# Shaping a nanobody against CysO-cysteine peptidase

The target was CysO-cysteine peptidase from Acidimicrobiia: MLKISSGLINGIIDHAEVHFPIEVCGLISGVDDDVYEVYRTRNDANSEVLYQLNPLDYLKADRDAQTKGFEIIGVYHSHTSSEAFPSPTDLRLAPDPNWHYLIVSLKMQPPQVRSFRMVDGAIIEEDVLSSIM

The starting nanobody was: QVQLQESGGGLVQAGGSLRLSCTTSGRTISGFIKSWFRQAPGEEREFVGAINRIGEILDYADSVKGRFTISRDNAKNTFYLQMNSLKTEDTAVYYCAATVFALIFSEESFVYWGQGTQVTVSS

Folding the sequences together gives this model.
Amino acid sequence: MLKISSGLINGIIDHAEVHFPIEVCGLISGVDDDVYEVYRTRNDANSEVLYQLNPLDYLKADRDAQTKGFEIIGVYHSHTSSEAFPSPTDLRLAPDPNWHYLIVSLKMQPPQVRSFRMVDGAIIEEDVLSSIM
Amino acid sequence: QVQLQESGGGLVQAGGSLRLSCTTSGRTISGFIKSWFRQAPGEEREFVGAINRIGEILDYADSVKGRFTISRDNAKNTFYLQMNSLKTEDTAVYYCAATVFALIFSEESFVYWGQGTQVTVSS
Repeated sequence: MLKISSGLINGIIDHAEVHFPIEVCGLISGVDDDVYEVYRTRNDANSEVLYQLNPLDYLKADRDAQTKGFEIIGVYHSHTSSEAFPSPTDLRLAPDPNWHYLIVSLKMQPPQVRSFRMVDGAIIEEDVLSSIM
Repeated sequence: QVQLQESGGGLVQAGGSLRLSCTTSGRTISGFIKSWFRQAPGEEREFVGAINRIGEILDYADSVKGRFTISRDNAKNTFYLQMNSLKTEDTAVYYCAATVFALIFSEESFVYWGQGTQVTVSS
């Protein structure tokens, strides 16, 4: 389960929409399953179908999270022409199994937002609980 | 913080074998992509190979395919480079590296680096 405010979700959607049709990526930080910060990161692939998270942006986000008593707990990226579901490439290159893997699809309006865990080579969808707080 | 430490470098005769280890410490990065790079004197650091979090090989440099094998042991926070059929051209400083995500296996894609270990292959 991922707990994330509607304001933060809207920020992720805005990030994706501003750069359409290029895929965006970023990081989320917090405590356990509660998201408190979103970091927009550069997509070094600069691609409509692939993403490559910029390593310096990762370091900056990780340092900022630690100063706030948070951890990086996940990563997000956008799909511009496919459903919000991990591609074979996404699955093959998925980060830490304890992370939340959030995908925003702009294929349809309103944007589809789904979250996954990549555990033991399996894709497990998880609920996204949008807090109004 | 995250720290990477190479070990196992040294002098070996051409045709011989050597196994390098990279131990990670500090915060866990078991979910990260792990890679080996090398740098020969006067040359740029070049990619050797990479492995994902579940033990699948992502790529090897053409120059080492069939001779080098990457493996990992997440329980020990360690990953390895087994080098067989060594050539004098394999003489270099070998670096281990890690990153969150990489499709492009260039030096710029990697976040964490070891300090390097010398491998010298004598004829």

The site combined a helical face (target P55, Y58, L59, D62 and Q66), a loop (target L50 to L53) and a helix-and-loop stretch (target T89 to W99). Much of it was hydrophobic, with charges and backbone groups available for polar pairing.

All structures and binding effects here were computed, not measured. Numbering is sequential along each chain, and residues belong to the nanobody unless marked "target".

## The hydrophobic surface under CDR3 and CDR1

The first variant combined L103I and V111A, and predicted affinity rose. Isoleucine kept leucine's contact with target L50 and its backbone hydrogen bond to target Q52, but left target L93. Alanine still met target P55 and L59 without reaching target Y58. These contacts did not explain the gain, but the pair became the current lead.

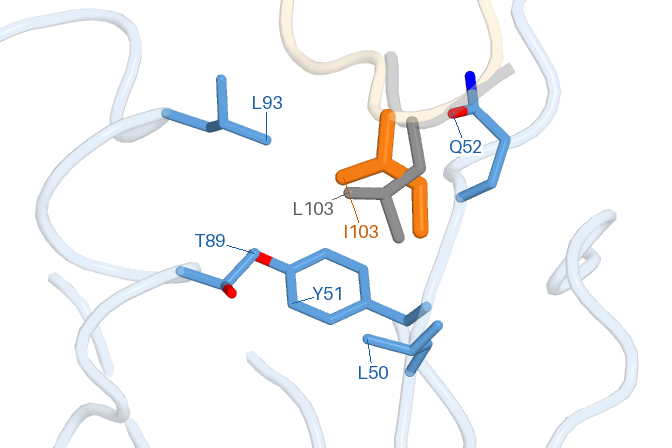
L103I, with the old side chain gray, the new one orange, and target L50, Q52 and L93 blue. In every panel, a dashed line is a polar contact in that particular model; the discussion ignores those that don't recur across predictions.

With F32N and E108I, the modelled interface deteriorated sharply. F32 had rested against target Y58 and W99, while E108 only grazed target P55. The variant could not be placed reliably on the target, leaving the cause unresolved.

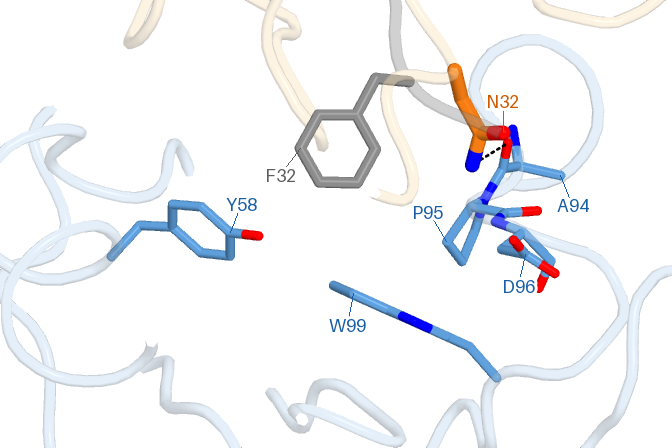
F32N beside target Y58, P95 and W99.

F32M, L58R and A102I together scored far below the current lead. No dependable binding arrangement emerged. L58 had contacted target L93, so arginine may have brought charge to a hydrophobic spot, though replacing the F32 ring or enlarging A102 near target Q52 could also have mattered.

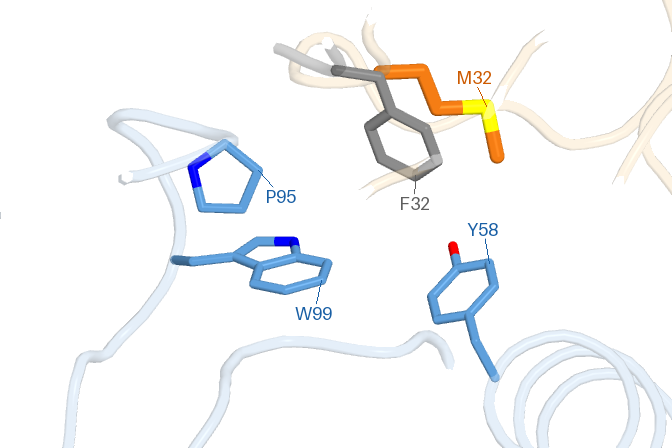
F32M with target Y58, P95 and W99.

Next came I103L and A111H, and predicted affinity fell steeply. The complex was too uncertain to interpret. Since the starting design had accommodated L103, suspicion fell on histidine, perhaps too large or polar for the surface of target P55 and L59.

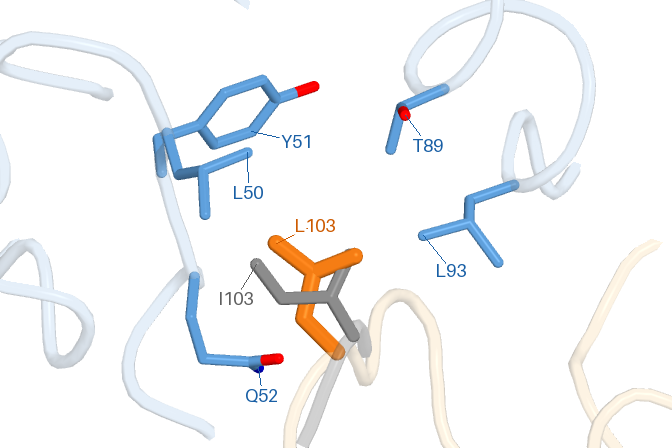
I103L near target L50, Q52 and L93.

## Around target P95

Pairing I54R with V100P left predicted affinity about the same. I54 had only brushed target D120, whereas arginine hydrogen-bonded to the backbone of target L91. Proline kept valine's contacts with target Y58 and W99 but lost target P95. The current lead stayed in place.

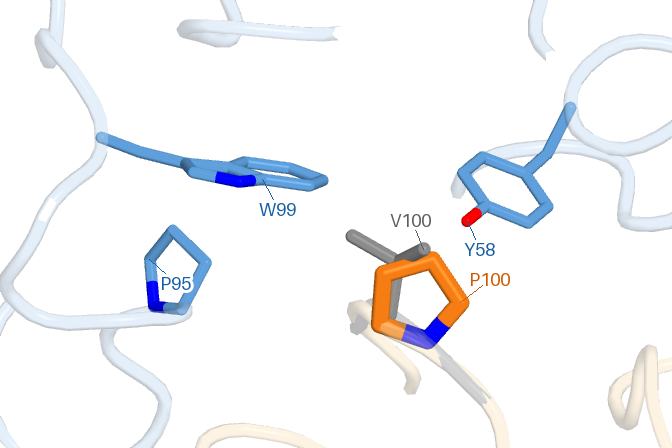
V100P beside target Y58, P95 and W99.

Pairing R53S with V100P improved the modelled interface. R53 had hydrogen-bonded to the backbone of target A94 and M118 and leaned on target P95 and P97; serine merely skimmed the surface. Proline again lay against target Y58 and W99. Elsewhere, L58 gained a backbone hydrogen bond to target R92, I104 met target Q52, and A111 reached target Y58. A smaller residue at 53 may have let the loops settle better, although neither substitution was tested alone. Both were carried forward.

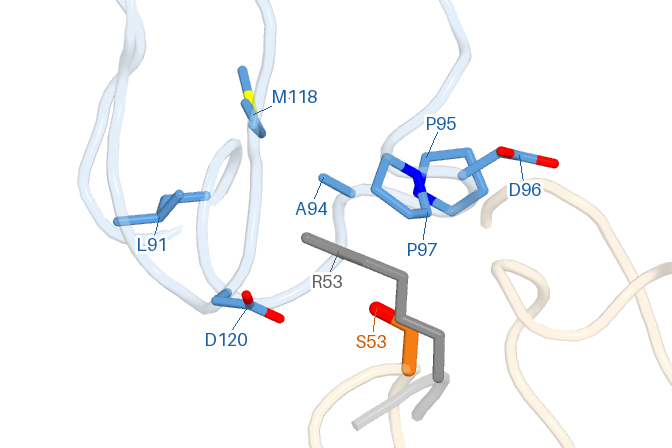
R53S among target A94, P95, P97 and M118.

S53F with E56R was computed to be strongly unfavorable. Phenylalanine added contacts with target P95 and P97, but the salt bridge from E56 to target R92 disappeared, as did the backbone hydrogen bonds from I57 and L58 to that arginine. Placing like charges together plausibly disrupted this part of CDR2, and bulk at 53 may have contributed.

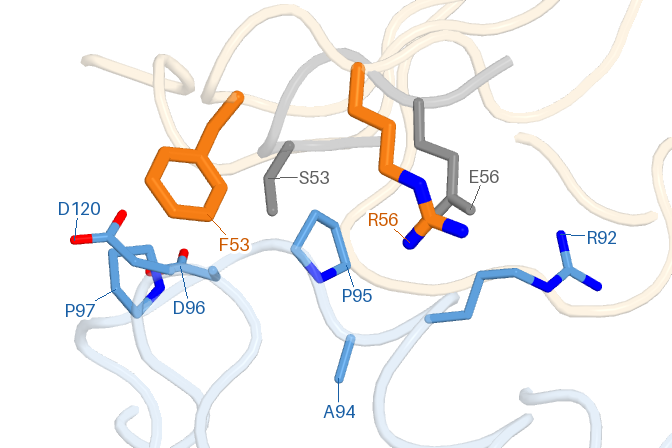
S53F and E56R with target R92, P95 and P97.

## CDR3 along target Q52

The variant carrying S109Q and F110Y scored far below the current lead. Both original residues had made only glancing contact with target P55, and S109 with target Q52 as well. With no trustworthy placement for the variant, the contacts offered no explanation.

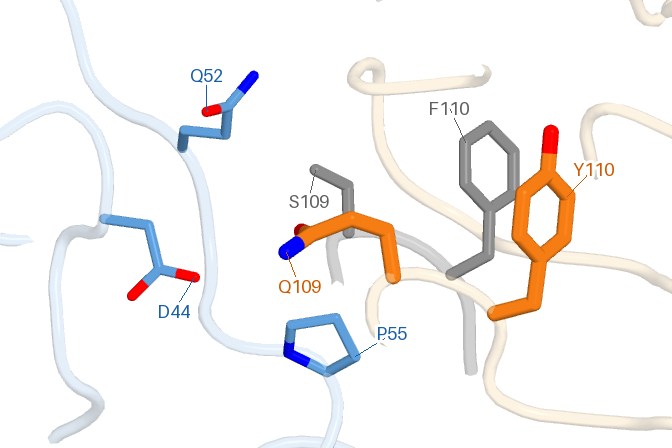
S109Q and F110Y near target D44, Q52 and P55.

After F101D and I104H, predicted affinity decreased greatly. F101 had nestled against target Y51, Q52 and L93. Aspartate instead contacted target Y51, L53 and A94 and lost the backbone hydrogen bond to target Q52. Histidine kept its own backbone bond to that glutamine but lost I104's packing, and G31 lost its bond to target D96. Putting a carboxylate among hydrophobic groups was a likely cost, because it must shed water there.

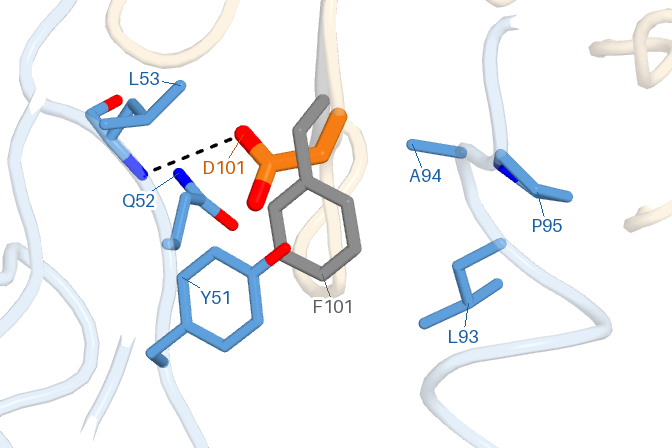
F101D among target Y51, Q52, L53 and L93.

## CDR2 and its neighbors near target R92 and D120

F32H, I54R and S106R came together, and predicted affinity increased. R54 kept isoleucine's contact with target D120, added target G121 and hydrogen-bonded to the backbone of target L91, a role suited to its long side chain and polar tip. H32 retained only a light touch on target Y58, giving up F32's aromatic packing and its backbone bond to target P95. Position 106 had no lasting contact before or after.

R54 offered the most visible explanation, but it had also appeared in an earlier neutral variant, so the credit remained shared. All three substitutions entered the current lead.

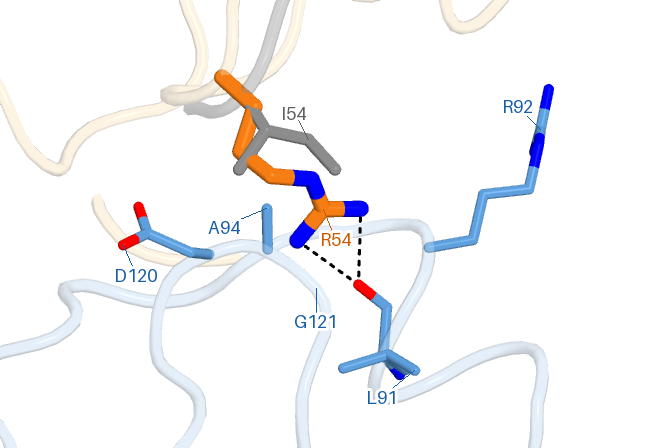
I54R beside target L91, D120 and G121.

With S53V, R54Y and L58Y, the modelled interface deteriorated markedly. Valine reached target P97, and Y54 traded the bond to target L91 for bonds to the backbone of target M118 and D120. The tyrosine at 58 bonded to the backbone of target R92, but leucine's packing against that residue was lost, along with N52's bond to it. The new contacts apparently did not compensate for disturbing this region.

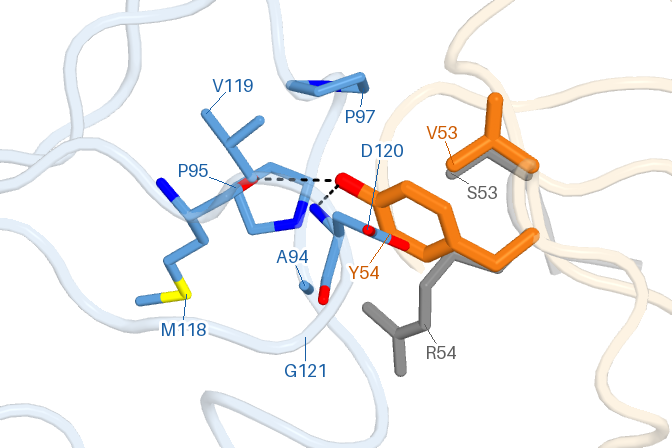
R54Y and S53V with target P97, M118 and D120.

N52F plus F101I was computed to be highly unfavorable. F52 replaced a hydrogen bond to the backbone of target R92 with packing against target R92, L93 and P95. I101 kept target Y51 but exchanged target L93 for target L53 and V75. Meanwhile, R54 lost its hold on target L91, D120 and G121, suggesting that CDR2 had shifted, possibly to accommodate the new ring.

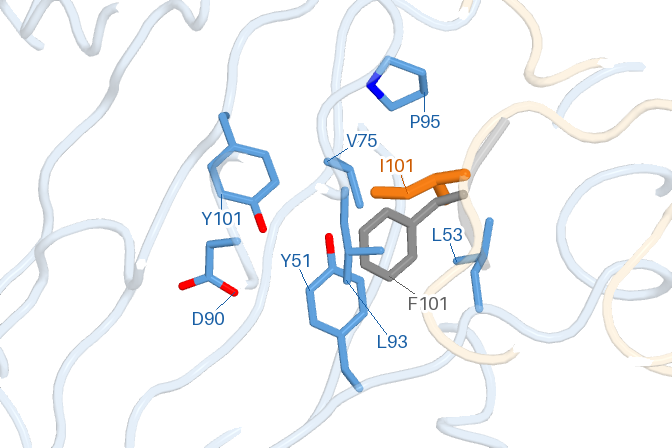
F101I among target Y51, L53, V75 and L93.

## From target Y51 to the helical face

On introducing T99K and F101Y, predicted affinity fell sharply. T99 had sat at the fringe of target P55, and F101 against target Y51 and L93. The variant had no reliable bound structure, so a penalty from the added charge or hydroxyl remained conjecture.

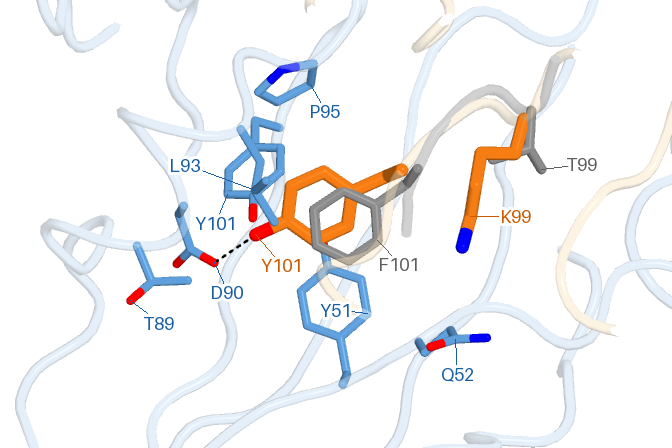
F101Y and T99K near target Y51, D90 and L93.

R27Y and Y112F scored far below the current lead. F112 preserved the contacts with target Y58 and L59. Y27, however, made no persistent contact, whereas arginine had formed a salt bridge with target D62 and a hydrogen bond with target Q66. Losing that polar anchor seemed the likelier cause.

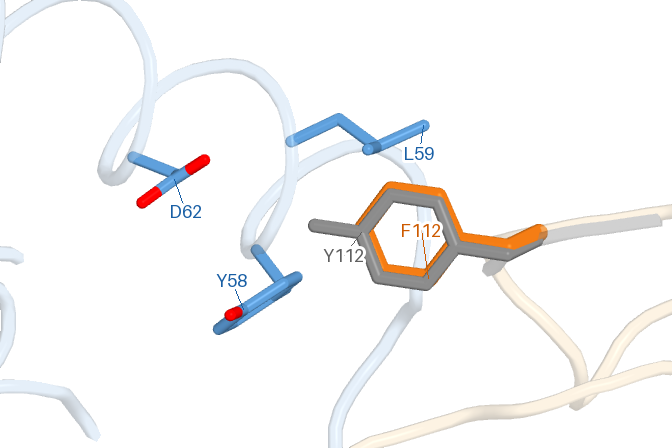
Y112F beside target Y58, L59 and D62.

With S109G and F110K, predicted affinity decreased steeply. The original residues had scarcely met the target, and the variant's position on it was uncertain. Glycine's flexibility or the loss of the aromatic ring might have unsettled CDR3 itself.

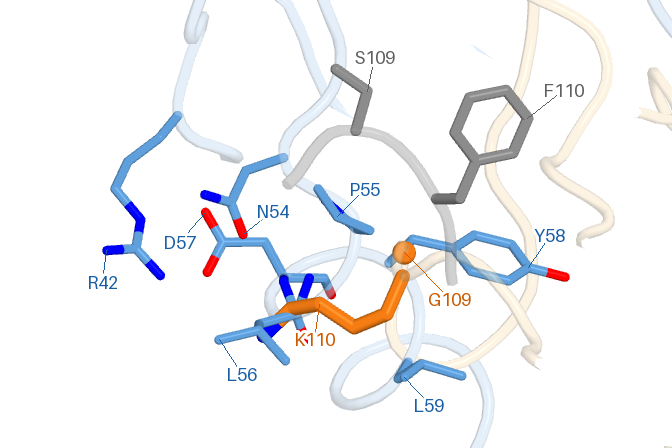
S109G and F110K, laid onto the earlier design's pose, near target N54, P55 and L56.

## What this target wants from a binder

The best design carried F32H, R53S, I54R, V100P, L103I, S106R and V111A. It scored far above the start, with a confidently predicted interface.

Its sequence was: QVQLQESGGGLVQAGGSLRLSCTTSGRTISGHIKSWFRQAPGEEREFVGAINSRGEILDYADSVKGRFTISRDNAKNTFYLQMNSLKTEDTAVYYCAATPFAIIFREESFAYWGQGTQVTVSS

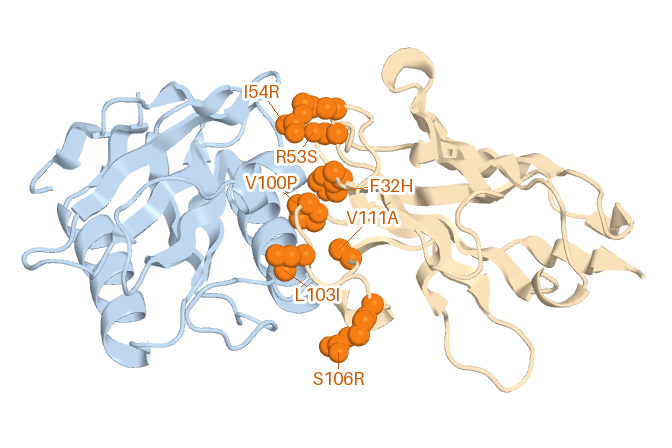
The final complex, with the target pale blue, the nanobody pale orange and side chains that differ from the start as orange spheres.

The predictions favored a hydrophobic CDR3: P100 against target Y58 and W99, phenylalanine at 101 against target Y51 and L93, and aliphatic I103 and I104 with their backbones bonded to target Q52. Small A111 and aromatic Y112 covered the helical face.

Around that core, they favored specific polar partners: R27 for target D62 and Q66, N52 and acidic E56 for target R92, and R54 for the backbone of target L91. CDR2 did best with a small residue at 53 and leucine at 58, beside target R92 and L93.

The predictions disfavored variants that replaced F101 or R27, added bulk at 52, 53, 58 or 111, reversed the charge at 56, or altered S109 and F110. Because substitutions always came in groups, each single-position preference remained an inference.